Antibody recognition of a charged helix and loop on a bacterial GTP-binding protein

A surface crowded with charges poses a problem for any binder, because polar groups must give up water to meet a partner, and there is little hydrocarbon to bury in return. The site on this GTP-binding protein from Betaproteobacteria is such a surface. It consists mainly of a helix and the following loop, where acids and bases surround a few nonpolar side chains.

Target sequence: MHIDHHPLAAEFPGDQDKIHHLKQDSARFTRLFIDYEQADKAVVRIENELEAASDVELERLKKTRLALKDELYRLIRGGVS

Starting antibody Fv: VH: EVQLVQSGAEVKKPGASVKVSCEASGYTITRQGINWVRQATGQGPEWMGWMLLIYDEAGYAQKFQGRVTLTGDTSISTAYMELSSLRSEDTAVYYCARRVLERRGGVSTYKELWGRGTLVTVSS VL: DIVMTQSPSILSASVGDRVTITCRASQTSNNYLAWYQQKPAEAPKLLIYKASNLGSGVPSRFSGSGSGTEFTLTISSLQPDDFGIYYCQQYYGQTKNFGQGTKVEIK

Structure prediction before any mutation:
Amino acid sequence: MHIDHHPLAAEFPGDQDKIHHLKQDSARFTRLFIDYEQADKAVVRIENELEAASDVELERLKKTRLALKDELYRLIRGGVS
Amino acid sequence: EVQLVQSGAEVKKPGASVKVSCEASGYTITRQGINWVRQATGQGPEWMGWMLLIYDEAGYAQKFQGRVTLTGDTSISTAYMELSSLRSEDTAVYYCARRVLERRGGVSTYKELWGRGTLVTVSS
Amino acid sequence: DIVMTQSPSILSASVGDRVTITCRASQTSNNYLAWYQQKPAEAPKLLIYKASNLGSGVPSRFSGSGSGTEFTLTISSLQPDDFGIYYCQQYYGQTKNFGQGTKVEIK
């Protein structure tokens, strides 16, 4: 998947070069990135009714995705300093 | 206005393949799931599979496993359904469809957007 | 594979009638069941999702009920626009199977 079309890159426009470098240089960033993708994929499938889940499970996945996004954001911005 | 625009009708011989396109007009379909459904004259609909373009991921109905390939091109907001080894019983209207969550006054409900259908005729 | 069976296959009714259509799944659908309406030469239209939730823009005379393997679509007062074919669909898990249909026609 090209970084330019990747779901995470769309959440952080203007930070694509940093995301590229962090994926190469940080095992923690790469693990969080993978976890974010898995959470986002599950949410996207459920919201498009491709898979069934309860409202409670969907909300749990959305909260997990948000927490992962927040950690990734801190690494993207903190990595500058 | 948001639409799903499908490619035109096709006539094929048995053993051939057909590729039907489904283009999102008025928005980008990167994060949407696209379902493919066909319906022969006088019969009920048959679900064929879904395609999730952003992750290049597809799910297939068991009946069509091995004969159907679902793909997409996010750069032109288009999904494709290719059915191989065509038989006369594959003559049907092929639809793409997506389910859209609508929010009105804090209440969320689903709506479905369907293409107008593509007639595929398989005859000698 | 989950087989969806509708009854009746054909239902003759008059405007104003209360119409009930049933759908039985060979295995539990865990209430992930939809109802569709289809008119001649048109794509199916979503009426009900998750067994009892009304689709966007669907009139309130339509309602869905049931759970497990037995589901019902009810039209409280049939209108001229309601004649057509109705399909149930289960969509629990990776399979999405339609019933064979129920034709609602003018008595």
């Amino acid at each position: 998947m090209h970084i330019d079309h990747h779901p995470l890159a769309a959440e952080f426009p203007g930070d694509q070069d940093k995301i590229h470098h962090l994926k190469q240089d940080s095992a923690r960033f790469t693990r969080l990135f993978i976890d974010y993708e898995q959470a986002d994929k599950a949410v996207v499938r459920i919201e498009n009714e491709l898979e069934a889940a309860s409202d409670v499970e969907l909300e749990r996945l959305k909260k997990t995705r948000l927490a992962l996004k927040d950690e990734l954001y801190r690494l993207i911005r903190g990595g500058v300093s | 206005e948001v639409q799903l625009v499908q490619s035109g009708a096709e006539v094929k011989k048995p053993g051939a393949s057909v590729k039907v396109s489904c283009e999102a007009s008025g928005y980008t379909i990167t994060r949407q799931g696209i379902n493919w459904v066909r319906q022969a004259t006088g019969q009920g609909p048959e679900w064929m599979g879904w395609m999730l373009l952003i992750y290049d991921e597809a799910g297939y109905a068991q009946k069509f496993q091995g004969r159907v390939t679902l793909t997409g091109d996010t750069s032109i907001s288009t999904a494709y359904m290719e059915l191989s080894s065509l038989r006369s019983e594959d003559t049907a209207v092929y639809y793409c469809a997506r389910r859209v969550l609508e929010r009105r006054g804090g209440v969320s409900t689903y709506k479905e957007l369907w293409g107008r259908g593509t007639l595929v005729t398989v005859s000698s | 594979d989950i087989v969806m069976t509708q009854s009746p296959s054909i239902l003759s009714a008059s405007v104003g009638d209360r119409v009930t259509i049933t759908c039985r799944a060979s295995q539990t659908s865990n209430n992930y069941l939809a109802w569709y309406q289809q008119k001649p030469a048109e794509a199916p239209k979503l009426l009900i999702y998750k067994a009892s939730n009304l689709g966007s823009g669907v009139p309130s005379r339509f309602s869905g009920s049931g759970s497990g393997t037995e589901f019902t679509l009810t039209i409280s007062s049939l209108q001229p626009d309601d004649f057509g074919i109705y399909y149930c669909q289960q969509y629990y898990g990776q399979t999405k199977n339609f019933g064979q249909g129920t034709k609602v026609e003018i008595k």

All structures here are computed, and each effect on binding is predicted from the modelled interface rather than measured. Binder residues carry H: for the heavy chain or L: for the light chain, target residues carry no prefix, and numbering is sequential along each chain. Each variant is made from and compared with the reference, the best design so far.

At the start, H:R31 and H:E57 form salt bridges with D40 and R45 on the target helix, while H:Y55 lies against P7, D40 and K41. In the target loop, L50 meets H:W50 and H:L52, and E49 is surrounded by H:R99, H:Y110 and L:Y91.

For H:R31E + L:G93M + L:K96V, the prediction is that binding is sharply down. In the reference, H:R31 of CDR-H1 pairs with D40, while in CDR-L3 L:K96 hydrogen-bonds to the backbone of E49 and L50, and L:G93 grazes L50. The variant cannot be placed reliably. An acid facing D40 and a valine unable to replace the lysine's hydrogen bonds are both plausible costs.

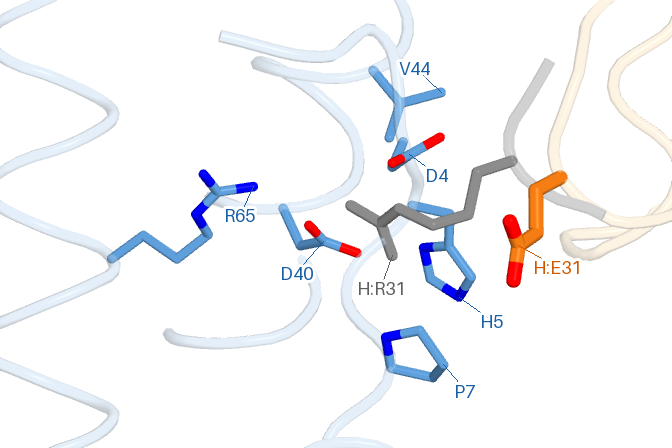
H:R31E near target D40, V44 and R65, with the old side chain gray, the new one orange and target residues blue. Only one of the repeated predictions is pictured each time, with dashes for its possible hydrogen bonds; the discussion ignores those that don't recur across predictions.

Predicted binding strength for the L:Y32F variant is higher than for the reference. This CDR-L1 ring keeps its contact with A52 but loses the hydrogen bonds to the backbone of A53 and S54, and L:Y91 now rests against E49. Perhaps those bonds do not repay the cost of stripping water from the hydroxyl. The variant becomes the reference.

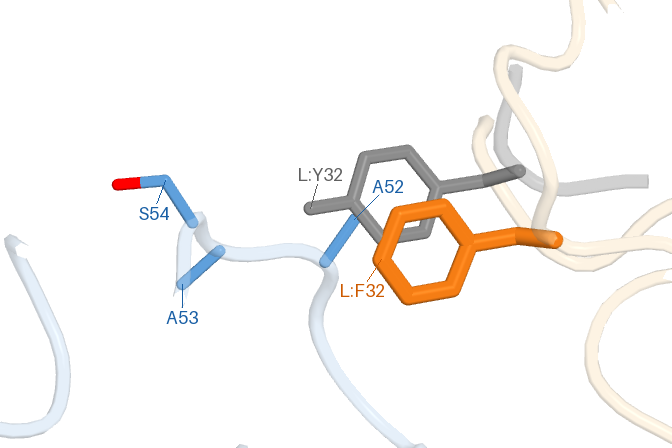
L:Y32F beside target A52, A53 and S54.

Should H:Y55E + H:R99E + L:K50R be made, recognition of the target is expected to deteriorate greatly. Glutamates replace the CDR-H2 tyrosine that hydrogen-bonds to D40 and the CDR-H3 arginine that pairs with E49, whereas L:K50 only skims E49 in the reference. No dependable pose emerges, but repulsion from both target carboxylates is a likely cause.

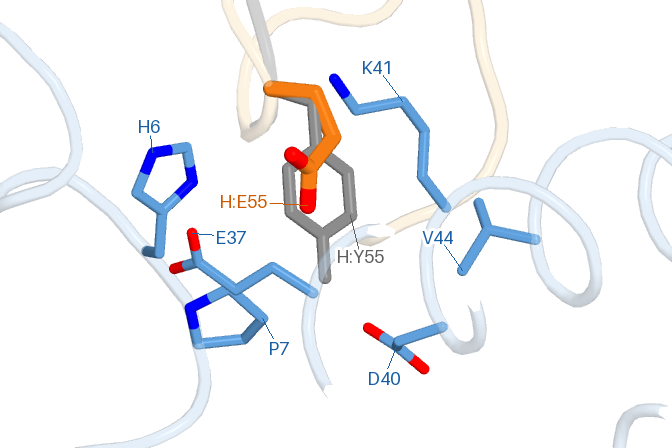
H:Y55E, laid onto the earlier design's pose, near target E37, D40 and K41.

Modelled binding after H:Y55S is worse than that of the reference. The tyrosine spans P7, E37, D40 and K41, while serine makes no lasting contact. The binder shifts, losing the H:R31 salt bridge and the backbone hydrogen bond from H:G33 to N48. A hydroxyl apparently needs the ring's reach and surface to be useful here.

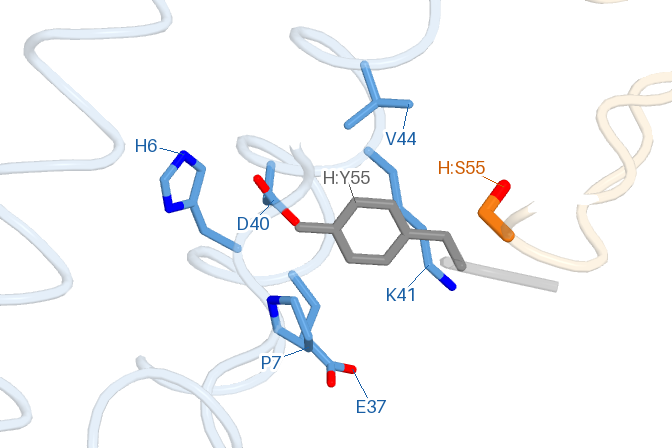
H:Y55S with target P7, E37, D40 and K41.

The H:L52N mutant is predicted to bind the target about as well as the reference does. The CDR-H2 leucine touches V44, whereas asparagine meets L50 in a shifted pose. H:R31 loses its bonds to D40 and N48, but H:I54 gains H5 and V44 and H:Y55 gains H5, which may compensate. The substitution is not kept.

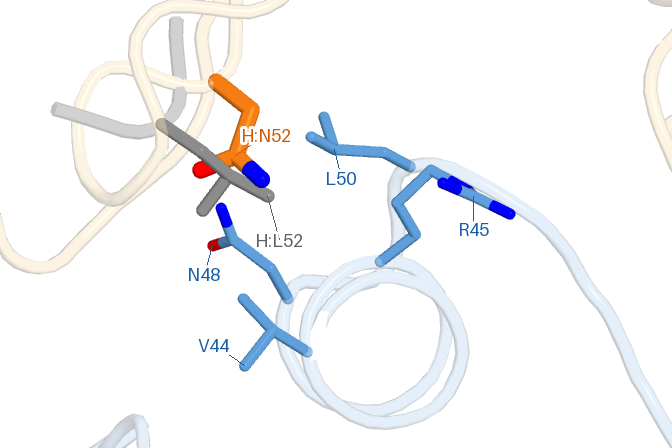
H:L52N among target V44, R45, N48 and L50.

The computed call for H:L52K + H:Y55D + L:F32G is that binding is down. Lysine trades V44 for L50, aspartate holds none of the tyrosine's contacts, and glycine scarcely reaches A52. The pose moves, breaking the H:R31 bridge to D40 while L:K50 forms one with E49. Removing two aromatic surfaces probably outweighs the new pairing.

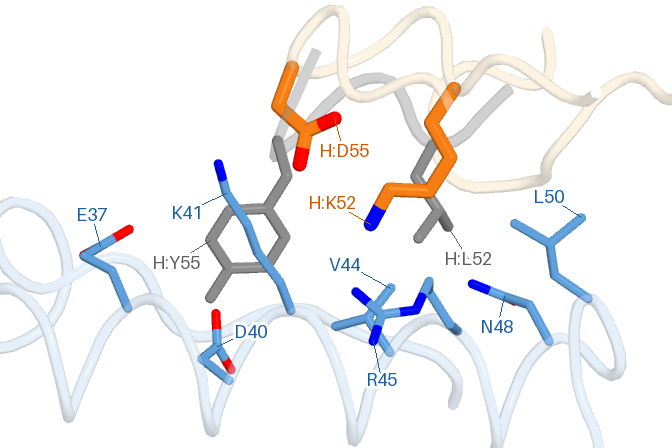
H:Y55D and H:L52K with target D40, K41, V44 and L50.

For H:R31Y + H:N35D + H:Y55K, predicted binding strength is far lower than for the reference. Both partners of D40, H:R31 and H:Y55, are replaced, and an acid takes a position at the fringe of L50. The complex is too uncertain to show new contacts, so a lost hold on D40 remains an inference.

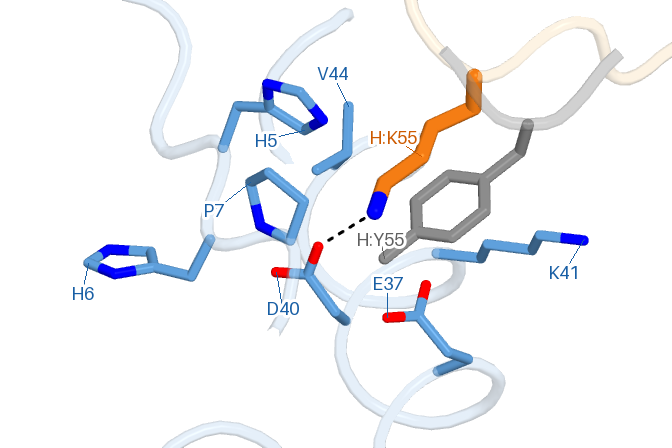
H:Y55K near target P7, E37, D40 and K41.

With H:L52I + H:R99K + H:Y110R, recognition of the target is predicted to improve. Isoleucine keeps V44 and adds R45 and L50. In CDR-H3, lysine preserves the salt bridge to E49 and lies against that residue, while H:R110 exchanges the tyrosine's hydrogen bond to the E47 backbone for its own bridge to E49. Closer nonpolar fit and a more cationic pocket may both help, though their shares cannot be separated. All three substitutions enter the reference.

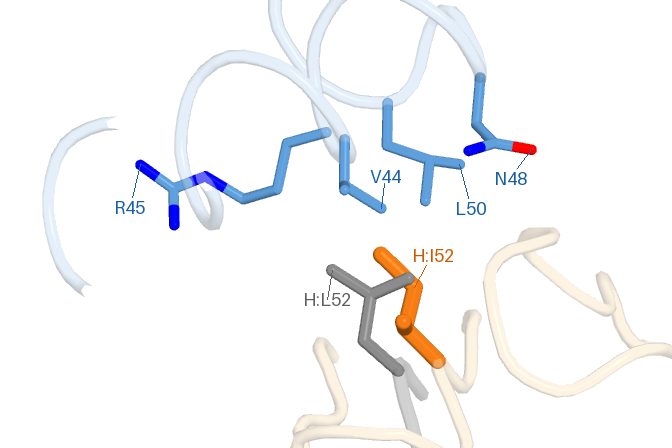
H:L52I with target V44, R45, N48 and L50.

Computed binding after H:Q32Y is worse than that of the reference. Glutamine and tyrosine alike only brush N48 from this CDR-H1 position, and the contacts do not explain the loss.

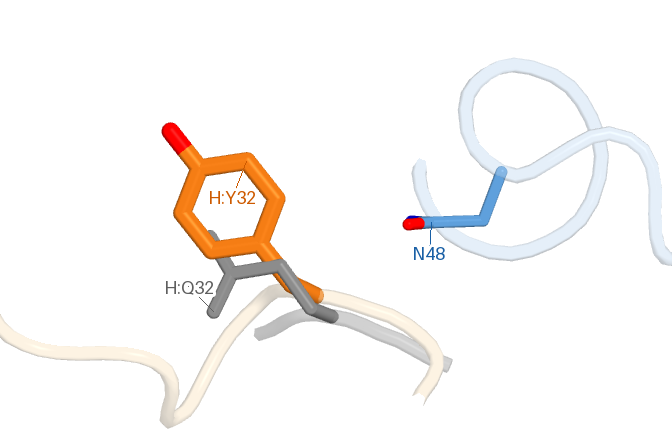
H:Q32Y beside target N48.

The H:R31K + H:W50R + H:R110H mutant is expected to bind much less avidly than the reference. Lysine retains the bonds to D40 and N48, but histidine lets go of E49. In CDR-H2, arginine keeps the tryptophan's contact with L50 and loses that with R45, and the pose shifts. The missing salt bridge and a new cation near R45 are the likeliest liabilities.

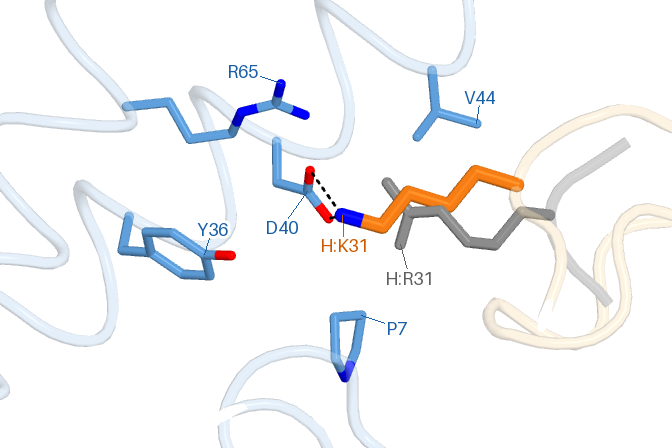
H:R31K with target D40, V44 and R65.

For H:G33R + L:F32R + L:Y91M, the modelled verdict is that binding is steeply down. H:R33 keeps the backbone bond to N48 and adds contacts with N48 and L50, yet H:W50 loses R45 and H:I52 loses both R45 and L50. The light chain also gives up its ring contacts at these positions with A52 and E49. A bulky residue in place of glycine may crowd its neighbours off the target.

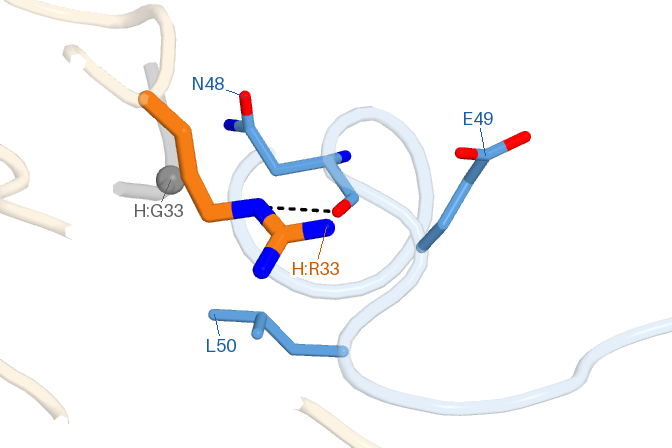
H:G33R against target N48, E49 and L50.

Predicted binding strength for H:I52F + H:Y55R + L:Y92V is far below that of the reference. The original residues cover V44, R45 and L50, the patch around D40, and A52, respectively. Their replacements yield no trustworthy arrangement, possibly because two CDR-H2 side chains facing the helix change shape at once.

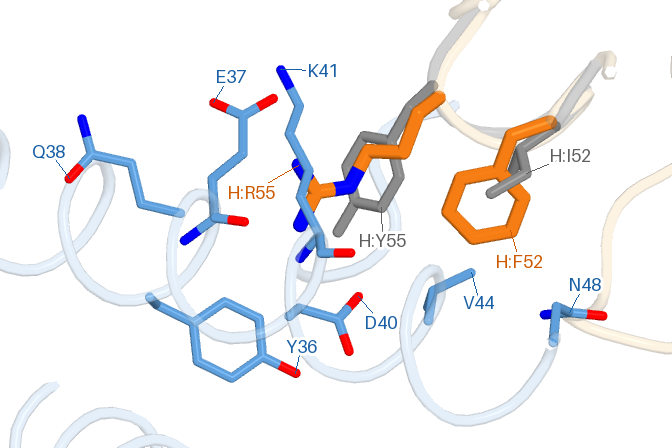
H:Y55R and H:I52F, laid onto the earlier design's pose, near target E37, D40, K41 and V44.

Should H:R31K + H:R110D + L:Y49L be made, recognition is predicted to deteriorate. Lysine again pairs with D40, now touching H5 and V44 but lacking the backbone bond to N48. The light-chain framework position stays marginal to E49. Aspartate forfeits the arginine's salt bridge to E49, making charge reversal the most plausible cost.

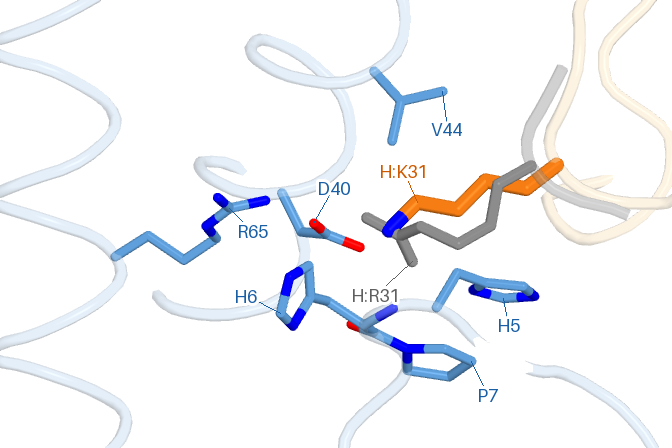
H:R31K near target H5, D40, V44 and R65.

Modelled binding after L:Y92G is on par with that of the reference. The CDR-L3 ring's contact with A52 largely disappears, while L:K50 gains a salt bridge to E49. Either the ring contributes little or the new pair offsets its loss. The reference keeps its tyrosine.

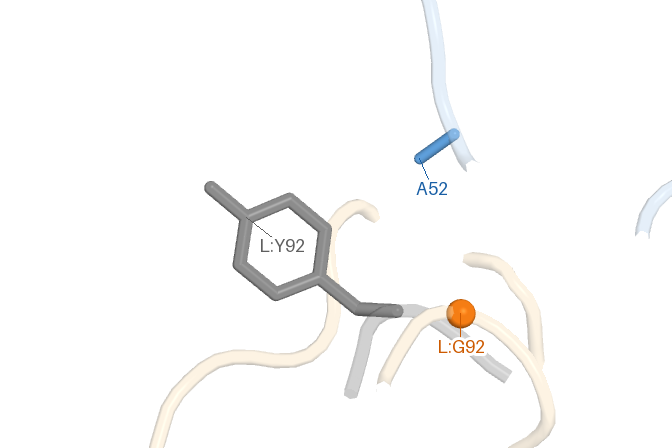
L:Y92G beside target A52.

The H:R31S + H:I52V + H:Y55W mutant is predicted to bind far less avidly than the reference. In an altered pose, serine bonds to the backbone of I3 and H5, tryptophan lies on H5, K41 and V44, and neither engages D40. Valine retains only a glancing contact with L50. The new contacts seem a poor exchange for the polar bonds to D40 and the isoleucine's packing.

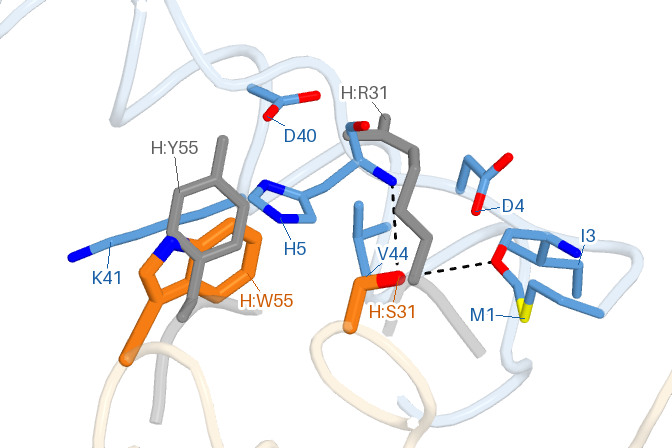
H:Y55W and H:R31S with target I3, H5, D40, K41 and V44.

The prediction for H:W50M + H:L53M + H:E57D, all in CDR-H2, is that binding is up. H:M50 contacts N48 and L50 where tryptophan meets R45 and L50, and H:D57 keeps the R45 salt bridge while adding K41. Neither H:L53 nor H:M53 engages the target steadily. Framework H:W47 now reaches L50, H:I52 trades L50 for N48, and H:K99 bonds to the E47 backbone, although its packing against E49 and that of L:F32 against A52 lapse. Flexible methionine may let the target loop seat better, but no substitution is tested alone. This variant becomes the reference.

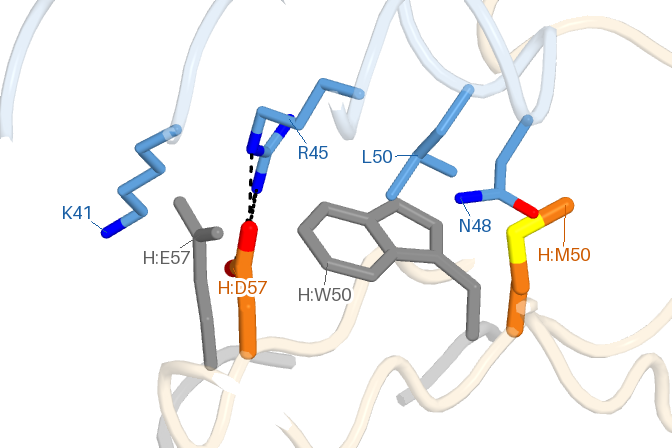
H:W50M and H:E57D with target K41, R45, N48 and L50.

Computed binding strength for H:Y55R + H:G59A + L:Y91W is lower than for the reference. Arginine forms salt bridges with E37 and D40 but leaves P7. Alanine gains contact with L50 as L:Q94 loses it, and tryptophan hardly meets E49, on which the light-chain tyrosine rests. The added ion pairs may not make up for the lost tyrosine packing.

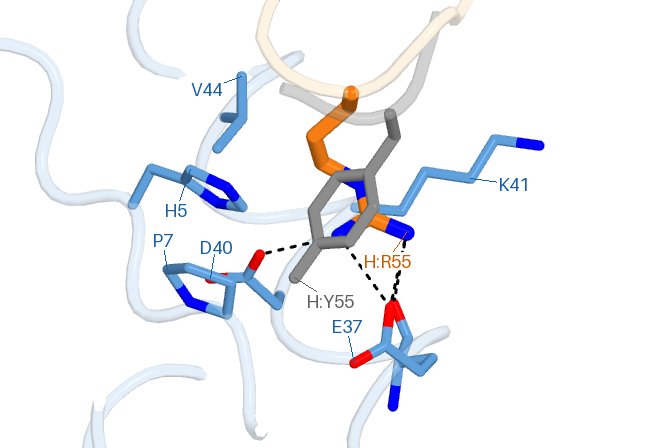
H:Y55R among target H5, P7, E37, D40, K41 and V44.

The best design overall therefore carries H:W50M + H:L52I + H:L53M + H:E57D + H:R99K + H:Y110R + L:Y32F. It is predicted to bind far better than the starting antibody, with moderate confidence in the modelled interface.

Final sequence: VH: EVQLVQSGAEVKKPGASVKVSCEASGYTITRQGINWVRQATGQGPEWMGMMIMIYDDAGYAQKFQGRVTLTGDTSISTAYMELSSLRSEDTAVYYCARKVLERRGGVSTRKELWGRGTLVTVSS VL: DIVMTQSPSILSASVGDRVTITCRASQTSNNFLAWYQQKPAEAPKLLIYKASNLGSGVPSRFSGSGSGTEFTLTISSLQPDDFGIYYCQQYYGQTKNFGQGTKVEIK

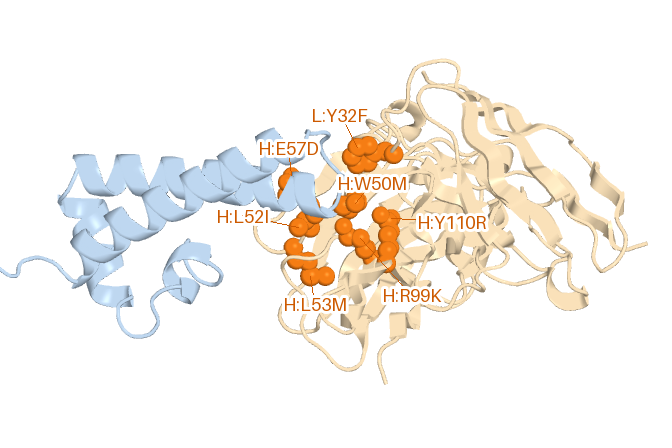
The whole final complex, with the target pale blue, the binder pale orange and side chains that differ from the start as orange spheres.

Along the target helix, the predictions favor a binder that holds D40 with both a cation, H:R31, and a tyrosine, H:Y55, whose ring also covers P7, E37 and K41. Every variant replacing that tyrosine fares worse, although only serine is tested alone. An acid such as H:D57 complements R45. Around V44, N48 and L50, they favor the medium-sized nonpolar side chains of H:M50 and H:I52, with H:G33 left small. E49 is best met by the cations H:K99 and H:R110 beside L:Y91, with L:K96 bonding to its backbone, and L:F32 is preferred to tyrosine.

The predictions disfavor acids facing D40 or E49, arginine crowded against N48 and L50, and changes that pull the heavy chain off D40 without compensation. Most of these preferences come from combined substitutions, so they are firmer as a pattern than as rules for single residues.